Reading a minibinder interface on a VOC family protein, one mutation at a time

The target is a VOC family protein from Limosilactobacillus, possibly one domain of it: MRMRRLDDITIFVRDLEKSRLFYHELFDMPIIDDQSAADLVTVRCGHQLIRLRAADEAHQSMIGKAAFSMVARDSMHDIVHHFISYEVDVKEQPHQANGAEGAMEEIKIADPDNNTINVVVYQNK

The starting binder is a 71-residue minibinder: DLIRRVADKRDHLAGRFKDPGTREDFLAVIARYADSSPLEFARALLAFYREKQGGRSSFFAENLLDKARAQ

A model of the two together, with the target as the first chain:
């Protein structure tokens, strides 16, 4: 058996509307499926999906437990300007790191549930 | 100061609106509430976004409201 790529991730959220606004508006992620009545909103990040699920009682402990990286095409300068303009909480300022495609810069921010979101930019991209 | 930081970015934020009339209305809200409390300022922006978006909220306005409550 040979896996090719991640297809989606699921994030359990405290406030579905607030998280929908965060991912859709801050990152310009299209909403491809809005089942808010069933506590689920799906947004697209490139070739992957992010499933935002309102945590029921059984999943309360999963709120805020996610950390993941997303690749941006923008310059780090423009990314920082965007986050400052929208008053986004930055956990770690831009720094050098190594990712799946080699050397990169990353900035760490908080989403509405204080999940750590790494926004990364690859050199020569 | 939250209000000052938003006012410093007002042209960038206004530029996100396609309609020139909406841009002018946005800037007018910033100016009108410039001497308000942070909470009153954030509430005014939230009301503005809801009016322009058919009742729907915005990420920015909700984020400002959260920050104003923390002050």
């Amino acid at each position: 058996m040979r896996m090719r790529r991640l297809d989606d991730i699921t994030i359990f959220v405290r406030d579905l509307e607030k998280s929908r606004l965060f991912y859709h508006e801050l990152f310009d992620m299209p909403i491809i499926d809005d089942q808010s009545a069933a506590d689920l909103v799906t947004v697209r990040c490139g070739h992957q999906l992010i499933r935002l699920r309102a945590a029921d009682e059984a999943h309360q402990s999963m709120i805020g437990k996610a950390a993941f990286s997303m690749v941006a095409r923008d310059s780090m300068h423009d990314i920082v300007h965007h986050f400052i303009s929208y008053e986004v909480d930055v956990k770690e300022q831009p720094h050098q790191a190594n990712g799946a495609e080699g050397a990169m810069e990353e900035i760490k921010i908080a989403d509405p549930d204080n999940n750590t979101i790494n926004v990364v930019v690859y050199q020569n991209k | 100061d939250l209000i000052r930081r938003v006012a410093d970015k007002r042209d960038h934020l206004a530029g996100r609106f396609k309609d020139p009339g909406t841009r002018e209305d946005f800037l007018a809200v910033i100016a009108r509430y410039a001497d308000s409390s942070p909470l009153e300022f954030a509430r005014a922006l939230l009301a503005f976004y809801r009016e322009k978006q058919g009742g729907r909220s915005s990420f920015f306005a909700e984020n400002l409201l959260d920050k104003a409550r923390a002050q």

The site on the target combines two helical stretches, K18 to L26 and H81 to Y86, with the loop residues D28, E87, V88 and D89. It offers acids (E25, D28, E87, D89), bases (K18, R20), histidines (H81, H82) and a greasy patch around L21, F22, L26 and Y86. The binder meets it mainly with helix 1 (L2, R5, K9, H12, L13, R16) and helix 4 (F59, F60, N63, L64, D66, K67). F59 has the widest reach, touching L21, F22, E25, L26, Y86 and V88.

Structures and outcomes alike are computed, not measured: a structure model's view of the interface, not a bench experiment, settles each answer. Each step mutates the parent sequence, meaning the best design so far. Try answering before reading the prediction.

Step 1. Should I expect R5->M to boost binding? R5 sits on the binder's helix 1 and forms a salt bridge with the target's E87. Methionine is long but uncharged.
Prediction: no, expect a decline. M5 keeps only slight contact with E87, and the binder's L2 also leaves that residue. The likely reason is the lost charge pairing. The parent sequence stays as it was.

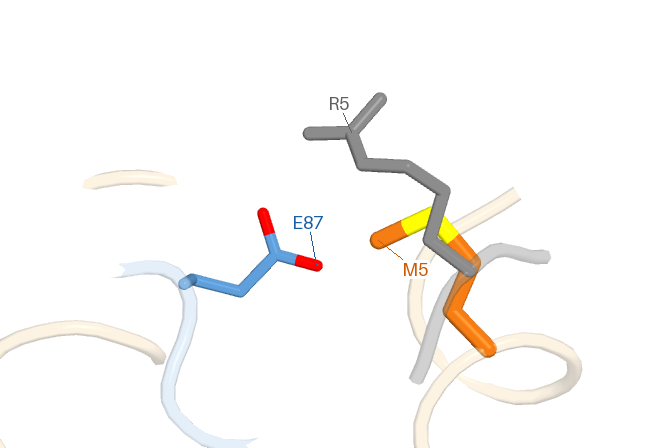
Close-up of R5->M, with the old side chain gray, the new one orange and the target's E87 blue. Only one of the repeated predictions is pictured each time, with dashes for its possible hydrogen bonds; the text counts only contacts that most of the models share.

Step 2. Is the effect of E62->A on affinity positive, negative, or null? E62, on helix 4, has only marginal contact with the target's L21, and alanine removes most of its side chain.
Prediction: negative, a plain decline. A62 has no lasting contact with the target. Elsewhere, the binder's R16 gives up its salt bridge with D28, while K9 gains one with E87. These mixed shifts do not clearly explain the result. The mutation is not kept.

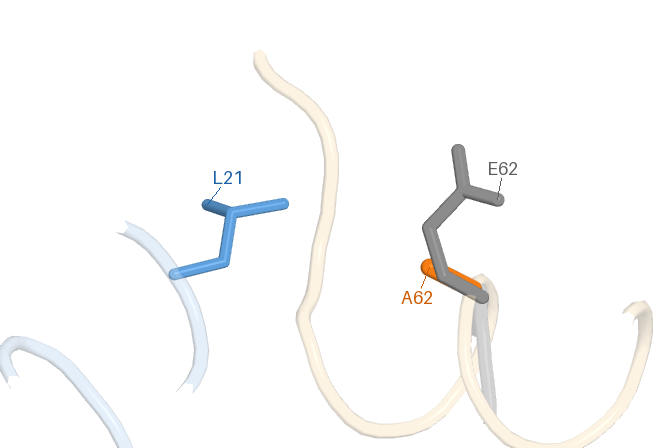
Close-up of E62->A beside the target's L21.

Step 3. Summarise the binding consequence of the R5->A variant for the target. This returns to the arginine that pairs with E87, now replaced by a small, neutral residue.
Prediction: much reduced binding. A5 hardly meets E87, and L2 loses its contact there too. Methionine and alanine both lack the positive charge, so charge pairing with E87 probably matters here. Alanine, the smaller of the two, fares worse. R5 remains in the parent sequence.

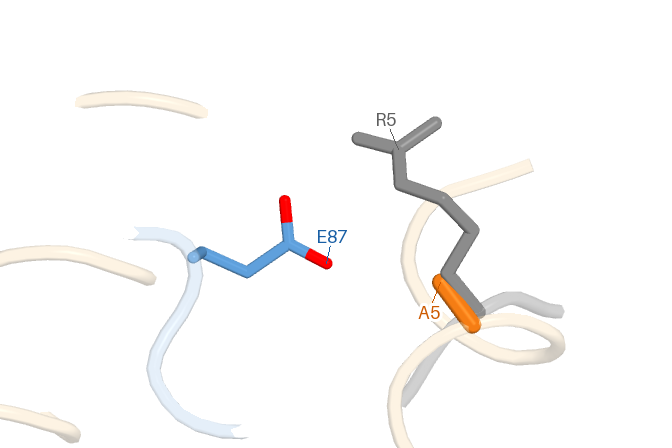
Close-up of R5->A at the target's E87.

Step 4. Should I expect E62->Y to boost binding? The same helix 4 glutamate, with its marginal touch on L21, now becomes a large aromatic residue.
Prediction: no, expect a decline. Y62 does gain contact with the target's K18 and L21, yet the design is still predicted to be worse. As with alanine, R16 loses its bridge to D28, and L2 and L13 lose their contacts with E87 and Y86. Added contact at position 62 is evidently not enough, and the contacts do not show why. E62 stays.

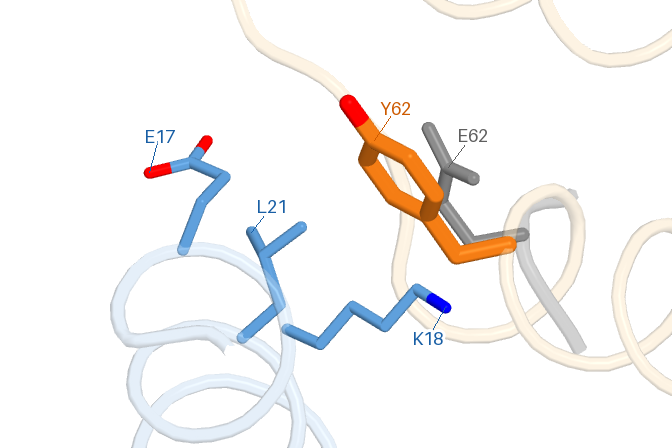
Close-up of E62->Y with the target's E17, K18 and L21.

Step 5. Is the effect of L2->N on affinity positive, negative, or null? L2, near the start of helix 1, rests against E87. Asparagine is polar and a little smaller.
Prediction: null. N2 makes no lasting contact with the target, and F59 lets go of L26, while H12 reaches H82 and S58 hydrogen-bonds to E25. The contact from L2 seems dispensable, perhaps because a greasy side chain has little to gain beside an acid. With no clear gain, L2 is retained.

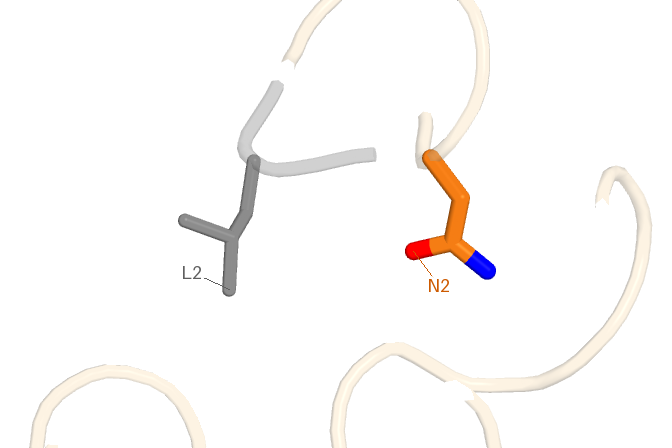
Close-up of L2->N, with the old binder laid onto the new pose; no target residue is near enough to be drawn.

Step 6. Summarise the binding consequence of the L13->R, S58->Y, K67->N variant for the target. L13 lies against Y86 from helix 1. S58, in a loop, lightly meets L21 and E25. K67, on helix 4, bridges to D89, hydrogen-bonds to the backbone of E87 and also lies against that residue.
Prediction: much reduced binding. The model offers no placement reliable enough for reading new contacts. Three mutations arrive together, so none can be blamed alone. The parent sequence is unchanged.

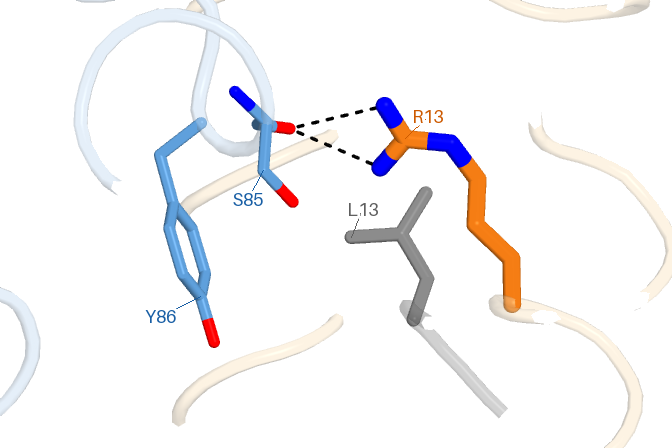
Close-up of L13->R, one of the three mutations, with the target's S85 and Y86.

Step 7. Should I expect L64->A to boost binding? L64 sits on helix 4 and rests against E87. Alanine keeps the nonpolar character but is much smaller.
Prediction: no, expect a large decline. A64 has no lasting contact with the target. R5 and K9 both find new contact with E87, but L2, L13 and R16 lose theirs with E87, Y86 and D28. The likely reason is lost bulk, since the side chain's character is otherwise similar. L64 stays.

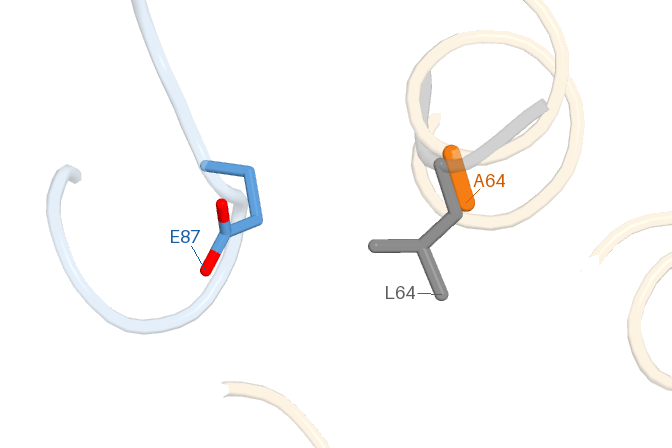
Close-up of L64->A near the target's E87.

Step 8. Is the effect of R16->Y on affinity positive, negative, or null? R16, further along helix 1, has a salt bridge with D28 and a hydrogen bond to Y86.
Prediction: null. Y16 only lightly meets H82, S85 and Y86, and the bridge to D28 is gone. Meanwhile K9 pairs with E87 and H12 hydrogen-bonds to S85, which may offset the loss. The R16 bridge therefore does not look essential by itself. The mutation is not carried forward.

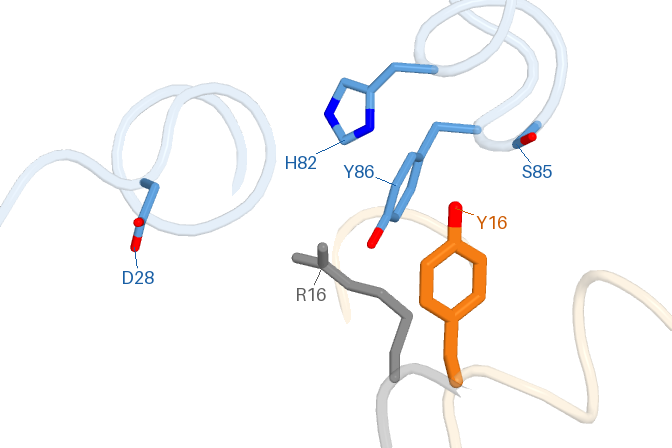
Close-up of R16->Y with the target's D28, H82, S85 and Y86.

Step 9. Summarise the binding consequence of the L2->I, S58->A, K67->N variant for the target. L2 touches E87, S58 lies lightly by L21 and E25, and K67 holds E87 and D89.
Prediction: much reduced binding. Again no dependable placement emerges, so the new contacts are unknown. L2 tolerates asparagine when changed alone, but that does not identify which of these three mutations does the harm. All three are dropped.

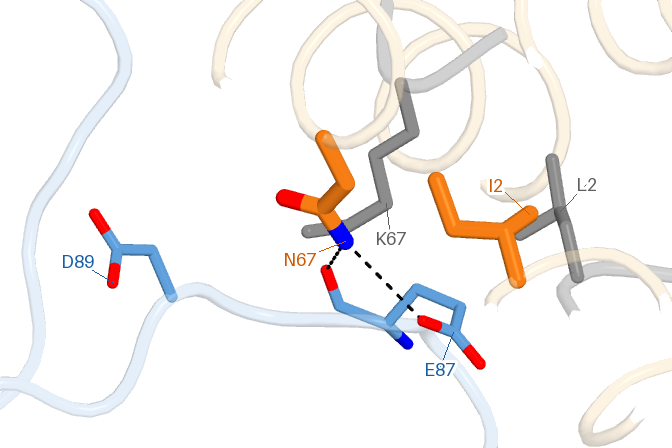
Close-up of L2->I and K67->N with the target's E87 and D89.

Step 10. Should I expect R56->Y, N63->V, K67->Y to boost binding? R56, in a loop, sits near the target's R20, a pairing of like charges. N63 hydrogen-bonds to the backbone of Y86 and E87, and K67 grips E87 and D89.
Prediction: no, expect a large decline. The model gives no trustworthy pose. Valine's side chain cannot hydrogen-bond as asparagine's does, which may contribute, but the combination isolates nothing. The parent sequence stands.

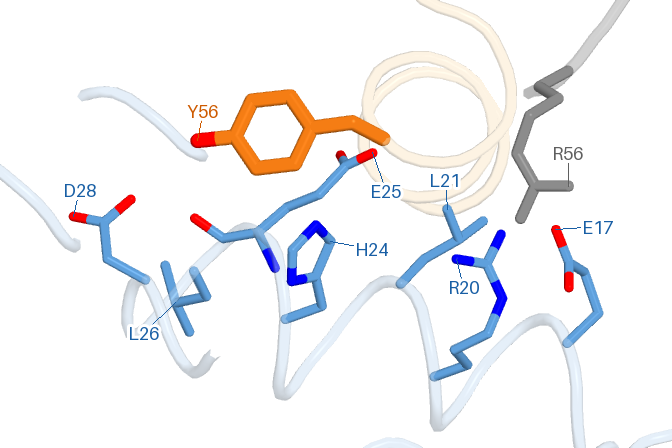
Close-up of R56->Y, with the variant laid onto the earlier design's pose, near target residues including R20, L21 and E25.

Step 11. Is the effect of R16->L, F59->D, K67->M on affinity positive, negative, or null? R16 bridges to D28, and K67 bridges to D89. F59 covers the greasy patch, and its backbone hydrogen-bonds to E25.
Prediction: negative, and strongly so. No reliable pose is available. Placing a charged aspartate where an aromatic ring met L21, F22 and L26 is a plausible cause, though the mutations are not separated. None is kept.

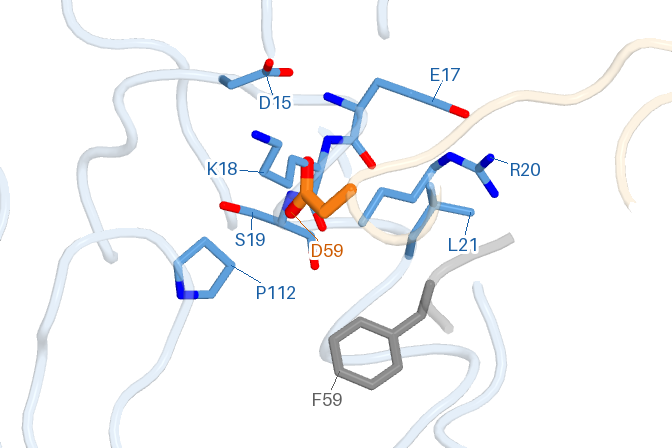
Close-up of F59->D, with the variant laid onto the earlier design's pose, near target residues including K18, R20 and L21.

Step 12. Summarise the binding consequence of the S57->I variant for the target. S57 is a small, polar loop residue just before F59, with faint contact to L21 and E25.
Prediction: much reduced binding. I57 gains contact with L21, while F59 loses L26. That exchange looks too small to account for so large a drop, so the cause stays open. S57 is retained.

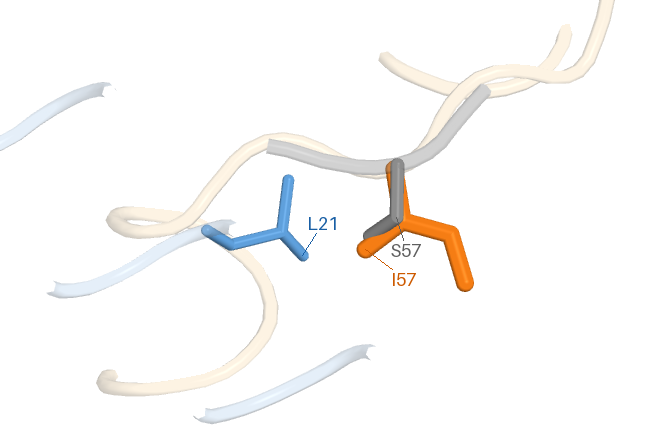
Close-up of S57->I against the target's L21.

Step 13. Should I expect K67->D to boost binding? K67, on helix 4, bridges to D89 and both touches E87 and hydrogen-bonds to its backbone. Aspartate reverses the charge.
Prediction: yes, a boost is likely. This is surprising, because D67 sits near E87, an acid beside an acid, and F59 loses L26 and Y86. In return, K9 bridges to E87, and H12 and R16 reach H82. The contacts do not clearly explain the gain. K67->D joins the parent sequence.

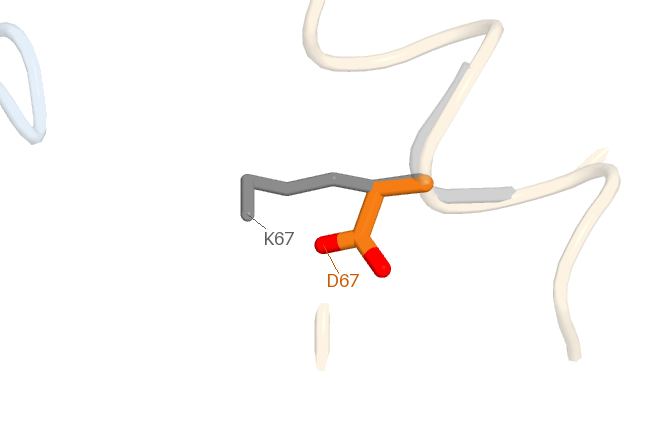
Close-up of K67->D, with the old binder laid onto the new pose; no target residue is near enough to be drawn.

Step 14. Is the effect of L13->R on affinity positive, negative, or null? The parent sequence now carries D67, and L13 still rests against Y86.
Prediction: negative, by a wide margin. No trustworthy pose appears. Here the mutation stands alone, so it is damaging without any partner, at least in this parent. Swapping a greasy side chain for a larger, charged one is the likely problem. L13 stays.

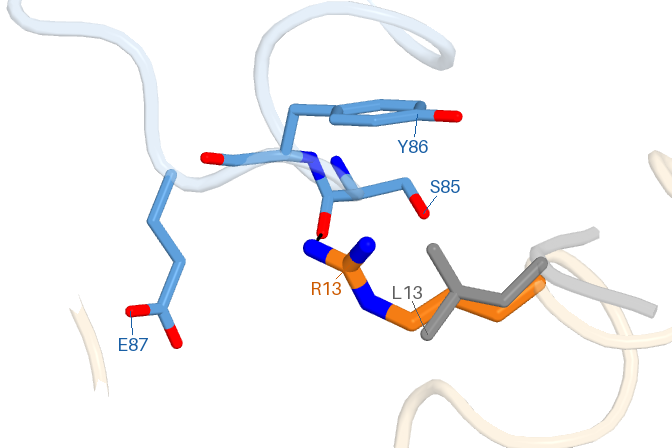
Close-up of L13->R with the target's S85, Y86 and E87.

Step 15. Summarise the binding consequence of the K9->I variant for the target. In this parent, K9 on helix 1 touches S85 and E87 and forms a salt bridge with E87.
Prediction: much reduced binding. The pose is again unreliable, so new contacts cannot be read. Isoleucine has no charge to pair with E87, which is a likely part of the loss. K9 stays.

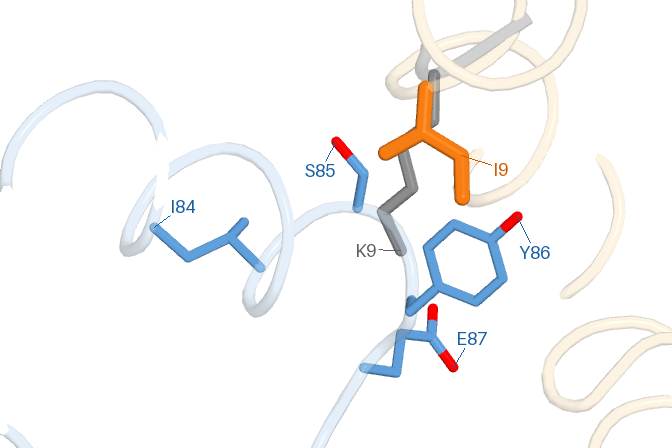
Close-up of K9->I, with the variant laid onto the earlier design's pose, near the target's I84, S85, Y86 and E87.

Step 16. Should I expect H12->Y, R50->K, D67->K to boost binding? H12 touches H81, H82 and S85 and hydrogen-bonds to H82. R50, on helix 3, has no lasting contact with the target. D67 sits near the like-charged E87.
Prediction: yes, a boost is likely. Y12 keeps the contacts of H12 and adds Y86, while K67 recovers its bridge to D89 and its hold on E87. A larger aromatic residue and restored charge pairing are plausible contributors, but the three mutations are not separated. All three enter the parent sequence.

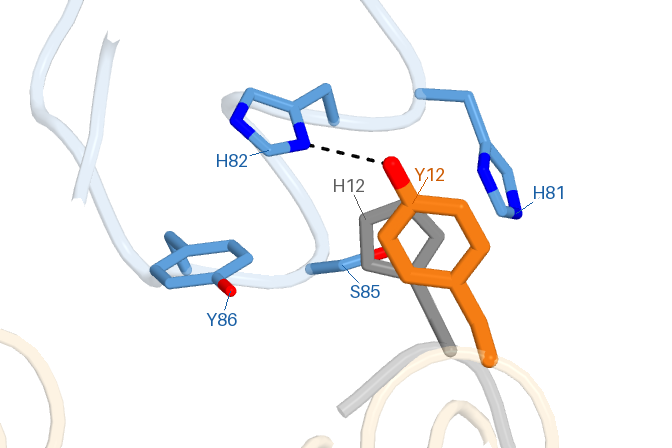
Close-up of H12->Y with the target's H81, H82, S85 and Y86.

Step 17. Is the effect of P20->E on affinity positive, negative, or null? P20 lies on helix 2, with no lasting contact to the target.
Prediction: null. E20 makes no lasting contact either, which fits a position away from the interface. P20 is kept.

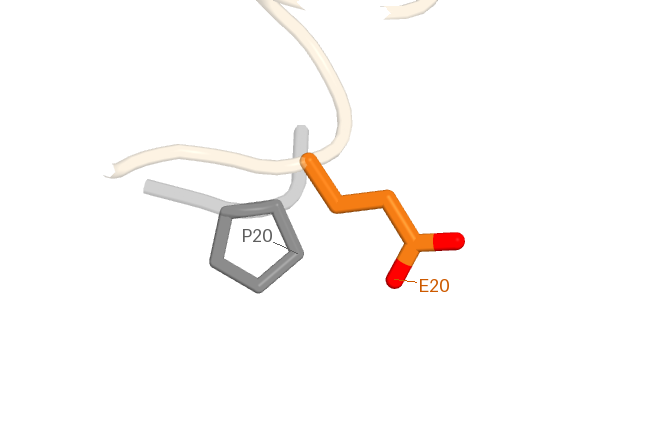
Close-up of P20->E; no target residue is near enough to be drawn.

The best design overall is therefore the parent sequence from step 16. It differs from the starting binder only by H12->Y and R50->K, since position 67 is lysine again, and its predicted gain over the start is large: DLIRRVADKRDYLAGRFKDPGTREDFLAVIARYADSSPLEFARALLAFYKEKQGGRSSFFAENLLDKARAQ

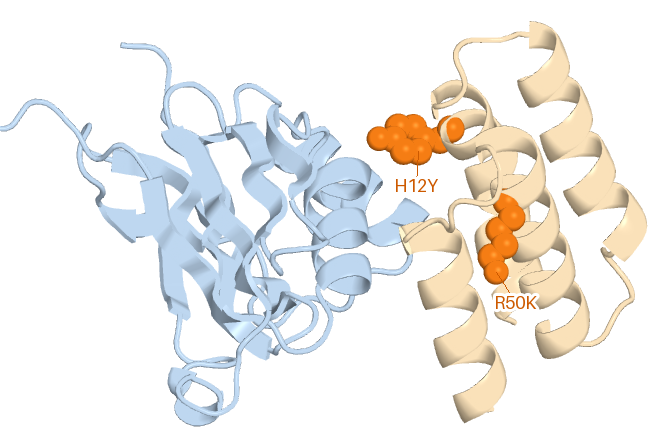
The whole final complex, with the target pale blue, the binder pale orange and the side chains that differ from the start shown as orange spheres.

What does this target want from a binder? The predictions favor a positive charge at position 5 facing E87, since both neutral replacements lose ground. They also favor lysine at 9, and leucine at 13 and 64, where a charge and a smaller side chain respectively are costly. Tyrosine at 12 looks promising beside H81, H82, S85 and Y86. It is the only change from the start that touches the target, though R50->K comes with it. An aromatic residue at 59 suits the greasy patch, but its loss is tested only in company.

Position 67 needs caution. Aspartate alone improves the original design, yet lysine returns within a better combination, so neither charge is a firm rule. Positions 2, 16 and 20 each tolerate a single mutation with little predicted change. E62 and S57 are best left alone, even though the contacts do not say why: tyrosine at 62 and isoleucine at 57 both add contact and still lose. More contact, then, is not a reliable guide. What to avoid is removing the positive charges at 5 and 9, placing a charge at 13, or trimming the bulk at 64.